The target is a HEPN domain-containing protein from Bacillota.

Target sequence: MNPQAKEWLDQSEYDLDTAKSLYRTRRYIYAIFMCHLAIEKALKALVVEQTDKAPPKTHNLINLIKLGNAVLTDEQTKFVSRLSLAGVVTRYPGELKQAIDEYPRHVTREYLNRTKEVVKCLKHQIG

Starting nanobody, numbered sequentially along the chain: EVQLVESGGGVVQPGGSLRLSCAASGFSIEDSIMSWVRQAPGKGPEWVSSITWFGDLRLYADSVKGRFTISRDNSKNTLYLQMNSLRPEDTALYYCARDGGFFFFNYFEYSSQGTLVTVSS

This is the structural model for those sequences.
């Protein structure tokens, strides 16, 4: 395994643990944000392993999936797309209330669980 | 070259309807979160709606829920916004964007120039 790919994976696992902690303390939108970062870093690890090049400075999970030739199920790919959409409501003035309403405990738990499985899947593709 | 070109804006009476289109070239929208954003005169940008790349989840600002419908046709590489029951407060420059899907900060990878929608008697 490329040493830089291992570093990205270690950071991915750290972010996943942070997401779990935020879920337990009812900080749901921030738990989902950490889910995004966990998958992003696992994808960047795969990009480094596949290309021997530094991953691009992007937060776009869809682009990283393509660059790393990530193998995900259709359901996992749909989930990654939904996760990417979760951030949109946090960017605009007056949208925090909507983000809280759209991402209650049960949605956040689902996203956390699916994130764990995606990271595990990506980790297995790295070796 | 990557381009997003919108159309369908214009002047309409309150209660009327318009359908905005946004045609993409230089990239496939099937790989993208797509968004509609509007900017009223003298105001900052306001998010209107976003759609996942498969169309399986669509989100709307509270101000437009029940009146606007976002859709996509990946085979035509085109994004749509159906606007019904239009109100004067919907008057704005509307633009579409390829959204990077990130939290807290604007992350539009590409955006259109915009089409003006005016709702007035």
């Amino acid at each position: 395994m490329n040493p830089q790919a291992k570093e990205w994976l270690d950071q991915s696992e750290y972010d996943l643990d942070t997401a779990k902690s935020l879920y337990r303390t009812r900080r749901y939108i921030y738990a989902i944000f950490m889910c995004h970062l966990a998958i992003e870093k696992a994808l960047k690890a795969l990009v480094v392993e596949q290309t021997d090049k530094a991953p691009p400075k992007t937060h776009n999970l869809i682009n990283l999936i393509k660059l790393g030739n990530a193998v995900l199920t259709d359901e996992q790919t749909k989930f990654v797309s939904r996760l990417s959409l979760a951030g949109v409501v946090t960017r605009y003035p007056g949208e925090l209330k909507q983000a809280i309403d759209e991402y209650p405990r049960h949605v956040t738990r689902e996203y956390l669980n699916r994130t764990k499985e995606v990271v595990k899947c990506l980790k297995h593709q790295i070796g | 070259e990557v381009q997003l070109v919108e159309s369908g804006g214009g002047v309409v009476q309150p209660g009327g309807s318009l359908r905005l289109s946004c045609a993409a070239s230089g990239f496939s929208i099937e790989d993208s979160i797509m968004s509609w954003v509007r900017q009223a005169p003298g105001k900052g940008p306001e998010w209107v709606s976003s759609i996942t790349w498969f169309g399986d989840l669509r989100l709307y600002a509270d101000s437009v829920k029940g009146r606007f419908t976002i859709s996509r046709d990946n085979s035509k590489n085109t994004l749509y916004l159906q606007m019904n029951s239009l109100r004067p407060e919907d008057t704005a420059l509307y633009y579409c964007a390829r959204d990077g899907g990130f939290f807290f900060f604007n992350y539009f990878e590409y955006s259109s120039q915009g089409t003006l929608v005016t709702v007035s008697s």

All structures and effects of sequence changes described here are computed predictions rather than measurements.

## Step 1: Asp31 and three phenylalanines

Asp31→Tyr/Phe54→Thr/Phe103→Met/Phe104→Leu is predicted to make the binder far less sticky toward the target. In the starting design, our first reference, Phe103 and Phe104 lie against the target around Phe33 and Thr90. Binder Phe54 rests on target Thr77 and Lys78, and Asp31 pairs with target Lys66. The variant cannot be placed reliably, so losing three rings is only a plausible cause.

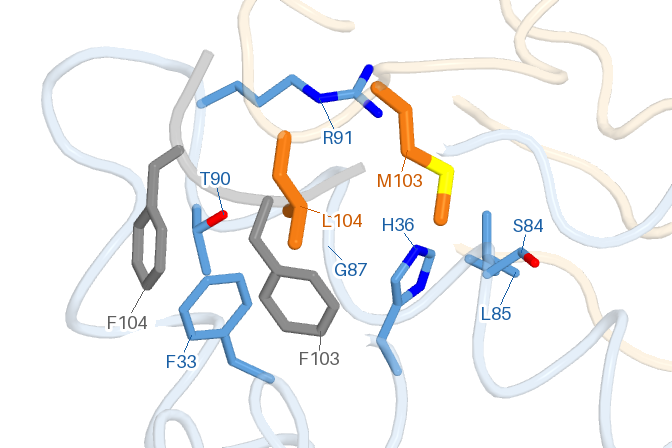
Phe103→Met/Phe104→Leu laid onto the earlier pose near target Phe33, His36 and Thr90, with old side chains gray, new ones orange and target residues blue. The close-ups each come from a single predicted structure, whose polar contacts are dashed; the text follows the consensus of the predictions, so the two can differ.

## Step 2: Leu59 and Asp99

Relative to the reference, Leu59→Ile/Asp99→Ser is expected to bind much worse. Binder Leu59 touches target Leu85, and Asp99 forms a salt bridge with target Arg91. Serine cannot supply that charge, which may matter more than rearranging an aliphatic side chain, but there is no dependable pose to check.

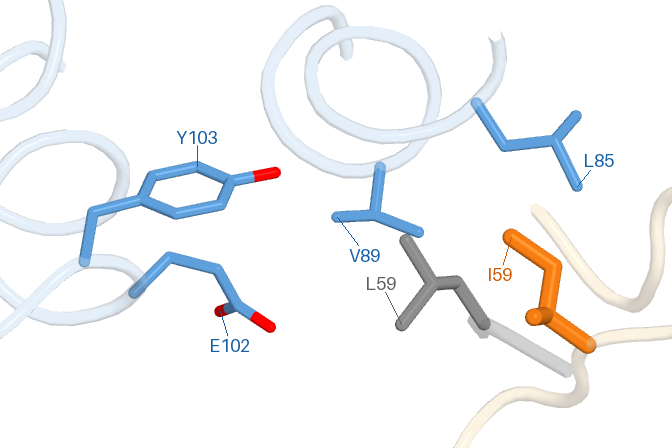
Leu59→Ile beside target Leu85 and Val89.

## Step 3: Phe102 and Phe105

The Phe102→Leu/Phe105→Met variant shows reduced predicted binding. The reference's Phe102 nestles among target Phe33, His36, Leu37 and His59, whereas Phe105 offers a backbone hydrogen bond to target Arg91. I suspect leucine underfills the first site, though the changes come together and the variant's placement is uncertain.

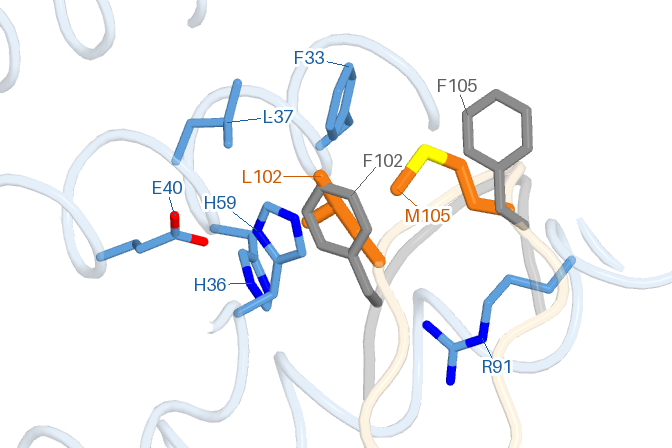
Phe102→Leu/Phe105→Met near target Phe33, His36, His59 and Arg91.

## Step 4: Positions 31, 53, 101 and 107

After Asp31→Gly/Trp53→Phe/Gly101→Leu/Tyr107→Leu, the binder is expected to hold on more loosely. The changes remove the groups that bond to target Lys66 and Thr58, shrink the ring against target Ile62 and Ser81, and add bulk near target His36. Without a trustworthy pose, none can be singled out, and the starting design remains the reference.

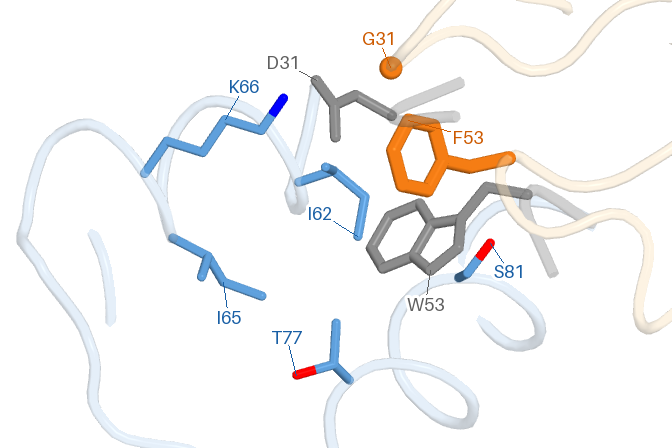
Trp53→Phe/Asp31→Gly with target Ile62, Lys66 and Ser81.

## Step 5: Ser32 and Thr52

For Ser32→Tyr/Thr52→Asp, the computed effect on binding is favorable. Binder Thr52 sits against target Ser81, Arg82 and Leu85; aspartate gives up the arginine contact but hydrogen-bonds to the serine. Its neighbours Trp53 and Phe54 gain packing on target Leu61 and Ser81, respectively. The new Tyr32 only grazes target Asn60 and Asn63, so the added hydrogen bond is a tempting but unproven explanation. Both changes enter the reference.

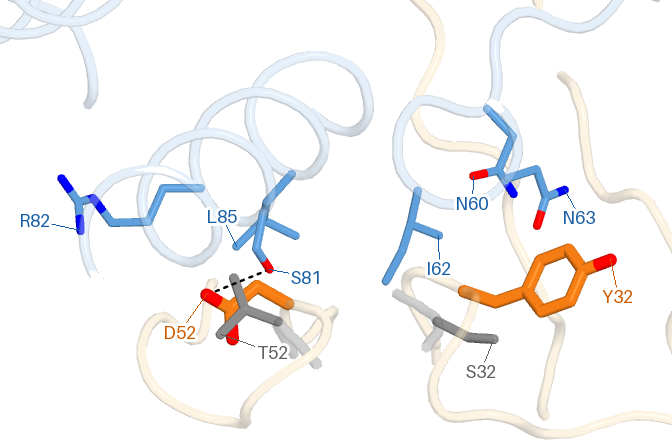
Thr52→Asp/Ser32→Tyr near target Ser81, Leu85, Asn60 and Asn63.

## Step 6: Trp53

Trp53→His renders the binder stickier in the prediction. Tryptophan spreads over target Leu61, Ile62, Val80, Ser81 and Ser84. Histidine covers only Ile62 and Ser81, but keeps the backbone hydrogen bond to that serine and adds one from its side chain. Binder Asp31 also gains packing on target Lys66. A compact ring that both packs and bonds seems to suit this partly polar surface, and His53 is carried forward.

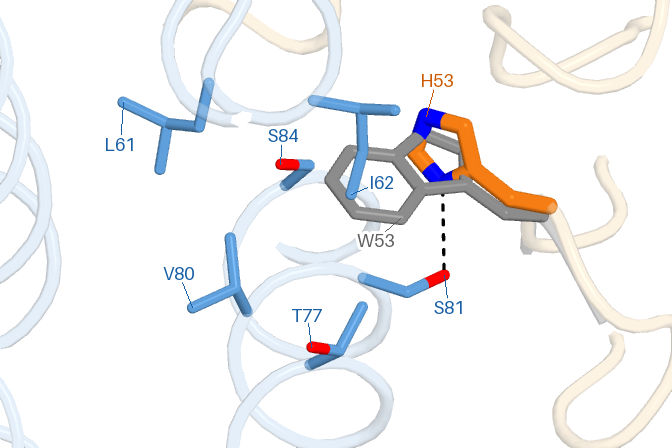
Trp53→His among target Leu61, Ile62, Val80, Ser81 and Ser84.

## Step 7: Phe105

Compared with the reference, Phe105→Glu is predicted to bind about the same. The phenylalanine now only brushes target Arg91, and glutamate merely skims that residue and target His59. Binder Asp31 loses its packing on target Lys66. Side chain 105 apparently contributes little, and the change is not adopted here.

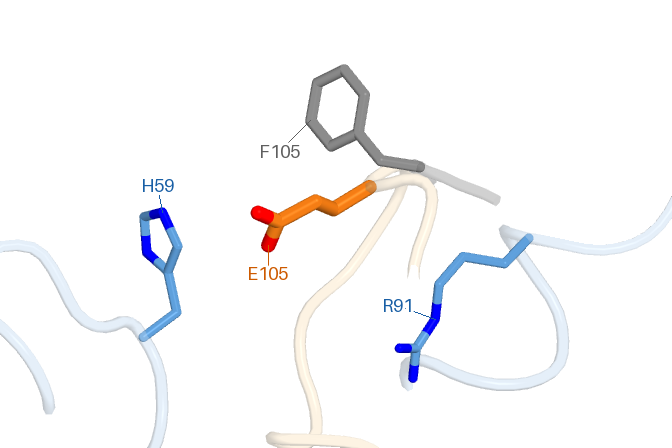
Phe105→Glu beside target His59 and Arg91.

## Step 8: Gly101 and Phe102

The Gly101→Ile/Phe102→His variant has weaker modelled binding. Isoleucine gains contact with target His36 and Ser84, but histidine lets go of target Phe33, His36 and Leu37, packing only on His59. Binder Asp52 and Phe104 also lose their hydrogen bonds to target Ser81 and Thr90. New contacts from binder Asp99 and Gly100 apparently cannot compensate, which fits a need for a large nonpolar ring at 102.

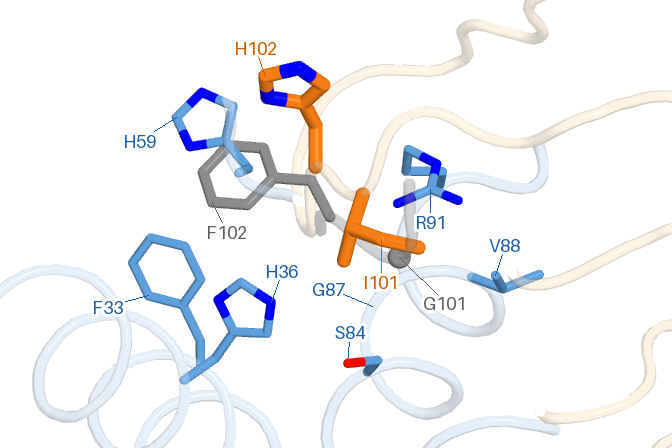
Phe102→His/Gly101→Ile with target Phe33, His36, His59 and Ser84.

## Step 9: Phe108

The predicted verdict on Phe108→Tyr is neutral. Either ring leans on target Tyr92, and the added hydroxyl finds no partner in this model. The reference stays as it is.

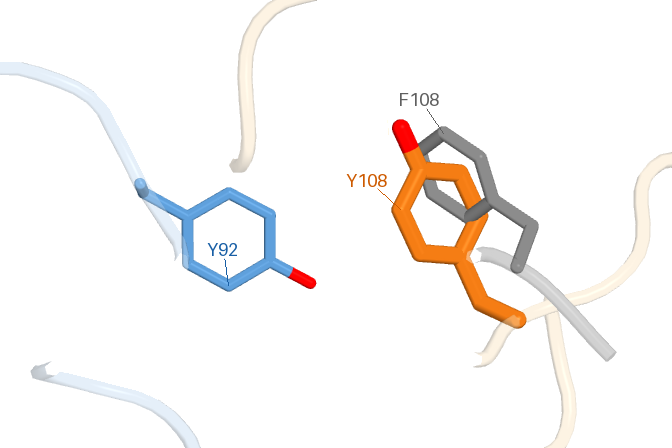
Phe108→Tyr next to target Tyr92.

## Step 10: Positions 53, 56, 57 and 107

His53→Thr/Asp56→Gly/Leu57→Ile/Tyr107→His leaves the binder far less sticky, as modelled. Threonine keeps both hydrogen bonds to target Ser81 but loses the ring's packing there and on target Ile62. Glycine erases a salt bridge to target Lys78, and binder Asp52 loses its hydrogen bond. Contacts at binder positions 57 and 107 are unchanged, so the damage probably lies around 52, 53 and 56.

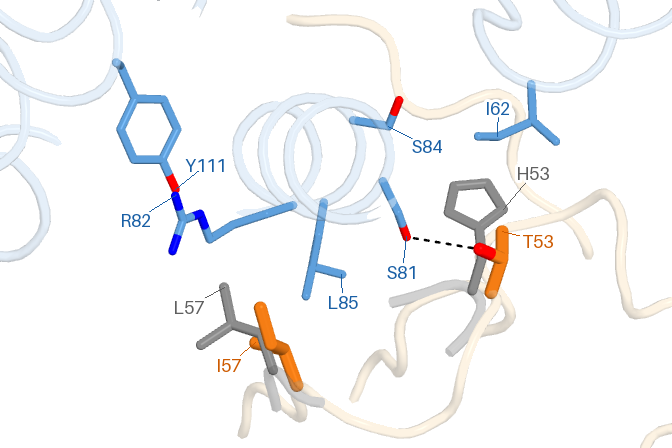
His53→Thr/Leu57→Ile near target Ile62, Ser81, Arg82 and Leu85.

## Step 11: His53

Against the reference, His53→Pro is expected to bind worse. Proline still touches target Ile62, but the packing and both hydrogen bonds with target Ser81 disappear. It has neither a backbone NH nor a polar side chain, which likely explains the loss.

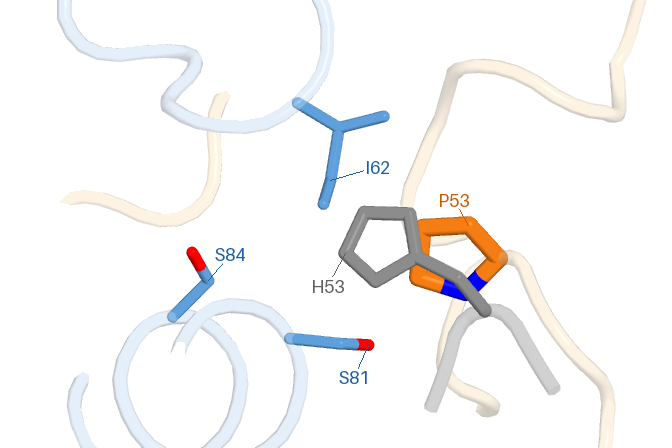
His53→Pro beside target Ile62, Ser81 and Ser84.

## Step 12: Positions 50, 58, 103 and 107

After Ser50→Arg/Arg58→His/Phe103→Tyr/Tyr107→Arg, predicted binding is much looser. Both new arginines form salt bridges with target Glu95, and binder position 58 has little contact to lose. However, Phe103 fits among target Ile29, Ile32, Phe33, His36, Ala86, Gly87 and Thr90, of which tyrosine retains only Phe33 and Gly87. Binder Phe104 loses its bond to target Thr90, and Trp47 its contact with target Val88. A hydroxyl may be unwelcome in that largely nonpolar pocket, though the bulky arginines could also disturb the fit.

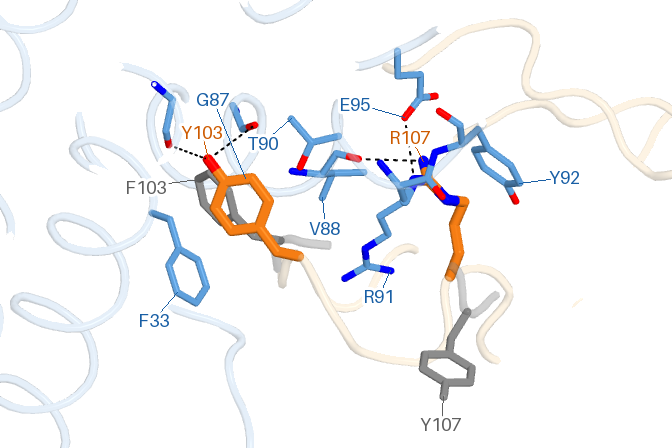
Phe103→Tyr/Tyr107→Arg with target Ile29, Phe33, Gly87 and Glu95.

## Step 13: Asp52 and His53

For Asp52→Asn/His53→Trp, the computed call is strongly unfavorable. Asparagine still hydrogen-bonds to target Ser81 but no longer packs there or on target Leu85. Tryptophan covers more surface yet makes neither of histidine's hydrogen bonds, and binder Glu30 and Asp31 lose contacts with target Lys66. This agrees with step 6, although asparagine's share is unknown.

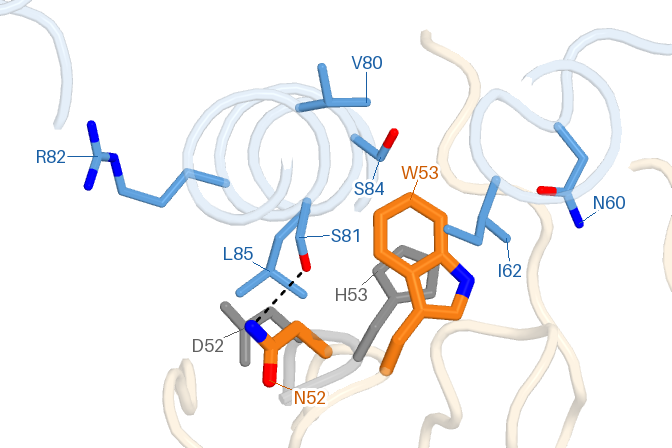
His53→Trp/Asp52→Asn near target Ile62, Val80, Ser81 and Leu85.

## Step 14: Leu57 and Phe108

Leu57→Ser/Phe108→Tyr is predicted to make the binder stickier. Serine largely withdraws from target Arg82 and Leu85, where leucine was packed, while tyrosine keeps the ring contact with target Tyr92. Binder Asp31 loses its packing on target Lys66. These contacts do not explain the gain. Since Phe108→Tyr alone is neutral, the serine or the combination seems responsible, and both join the reference.

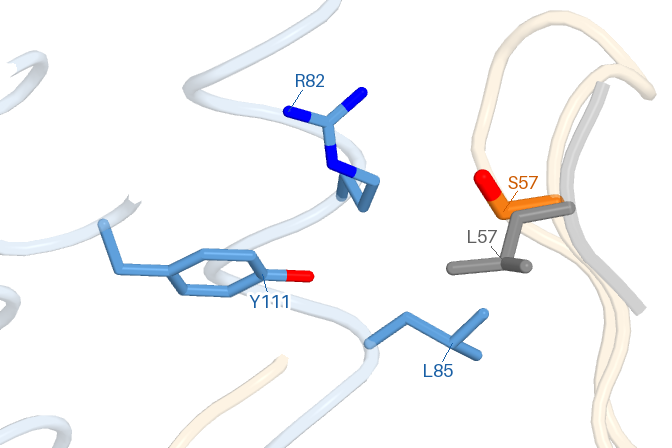
Leu57→Ser beside target Arg82, Leu85 and Tyr111.

## Step 15: Positions 31, 100, 105 and 109

Relative to that reference, Asp31→Tyr/Gly100→Ala/Phe105→Glu/Glu109→Asp is expected to bind better. Tyr31 keeps a backbone hydrogen bond to target Asn60 and trades a salt bridge with target Lys66 for packing on that lysine and Ile62. Glu105 bonds through its backbone to target Arg91, while Ala100 and Asp109 make no lasting contact.

Elsewhere, binder Phe54 and Leu59 gain packing on target Ile62 and Val88, and binder Asn106 hydrogen-bonds to target Tyr92. These gains may outweigh the lost links from binder Glu30 and Trp47 to target Lys66 and Gln98. All four changes are kept, with none individually credited.

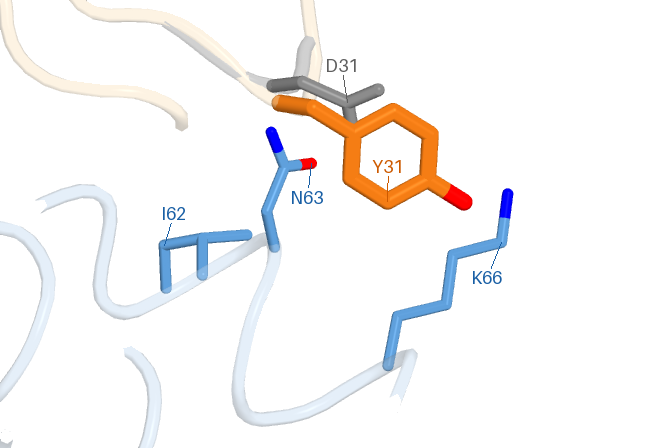
Asp31→Tyr with target Ile62, Asn63 and Lys66.

## What this target wants

The best design combines the changes from steps 5, 6, 14 and 15. It is predicted to bind far better than the start, with a confidently modelled interface.

Final sequence: EVQLVESGGGVVQPGGSLRLSCAASGFSIEYYIMSWVRQAPGKGPEWVSSIDHFGDSRLYADSVKGRFTISRDNSKNTLYLQMNSLRPEDTALYYCARDAGFFFENYYDYSSQGTLVTVSS

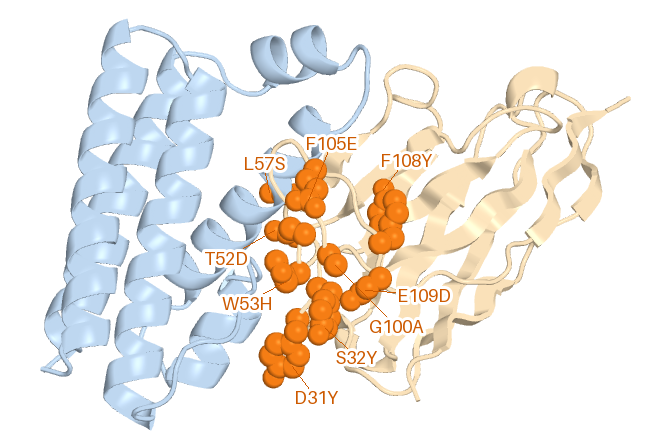
The final complex, with the target pale blue, the binder pale orange and side chains that differ from the start as orange spheres.

The predictions favor phenylalanines at binder positions 102 to 104, gathered around target Phe33, with backbone bonds to target Thr90 and Arg91. At target Ser81 they favor residues that both pack and hydrogen-bond, namely binder Asp52 and His53, with Phe54 and Tyr31 covering nearby target Ile62. Nonpolar binder residues Ile33, Trp47 and Leu59 cover the target stretch from Ser84 to Tyr92. Binder Asp56, Asp99 and Lys65 complement the charges of target Lys78, Arg91 and Glu102, respectively.

There is room for a small polar residue at binder position 57, glutamate at 105 and either phenylalanine or tyrosine at 108. At 53, the predictions prefer histidine to tryptophan or proline. They also argue against smaller or more polar replacements at 102 to 104 and against removing the acids at 56 and 99, though those warnings rest on changes made in combination.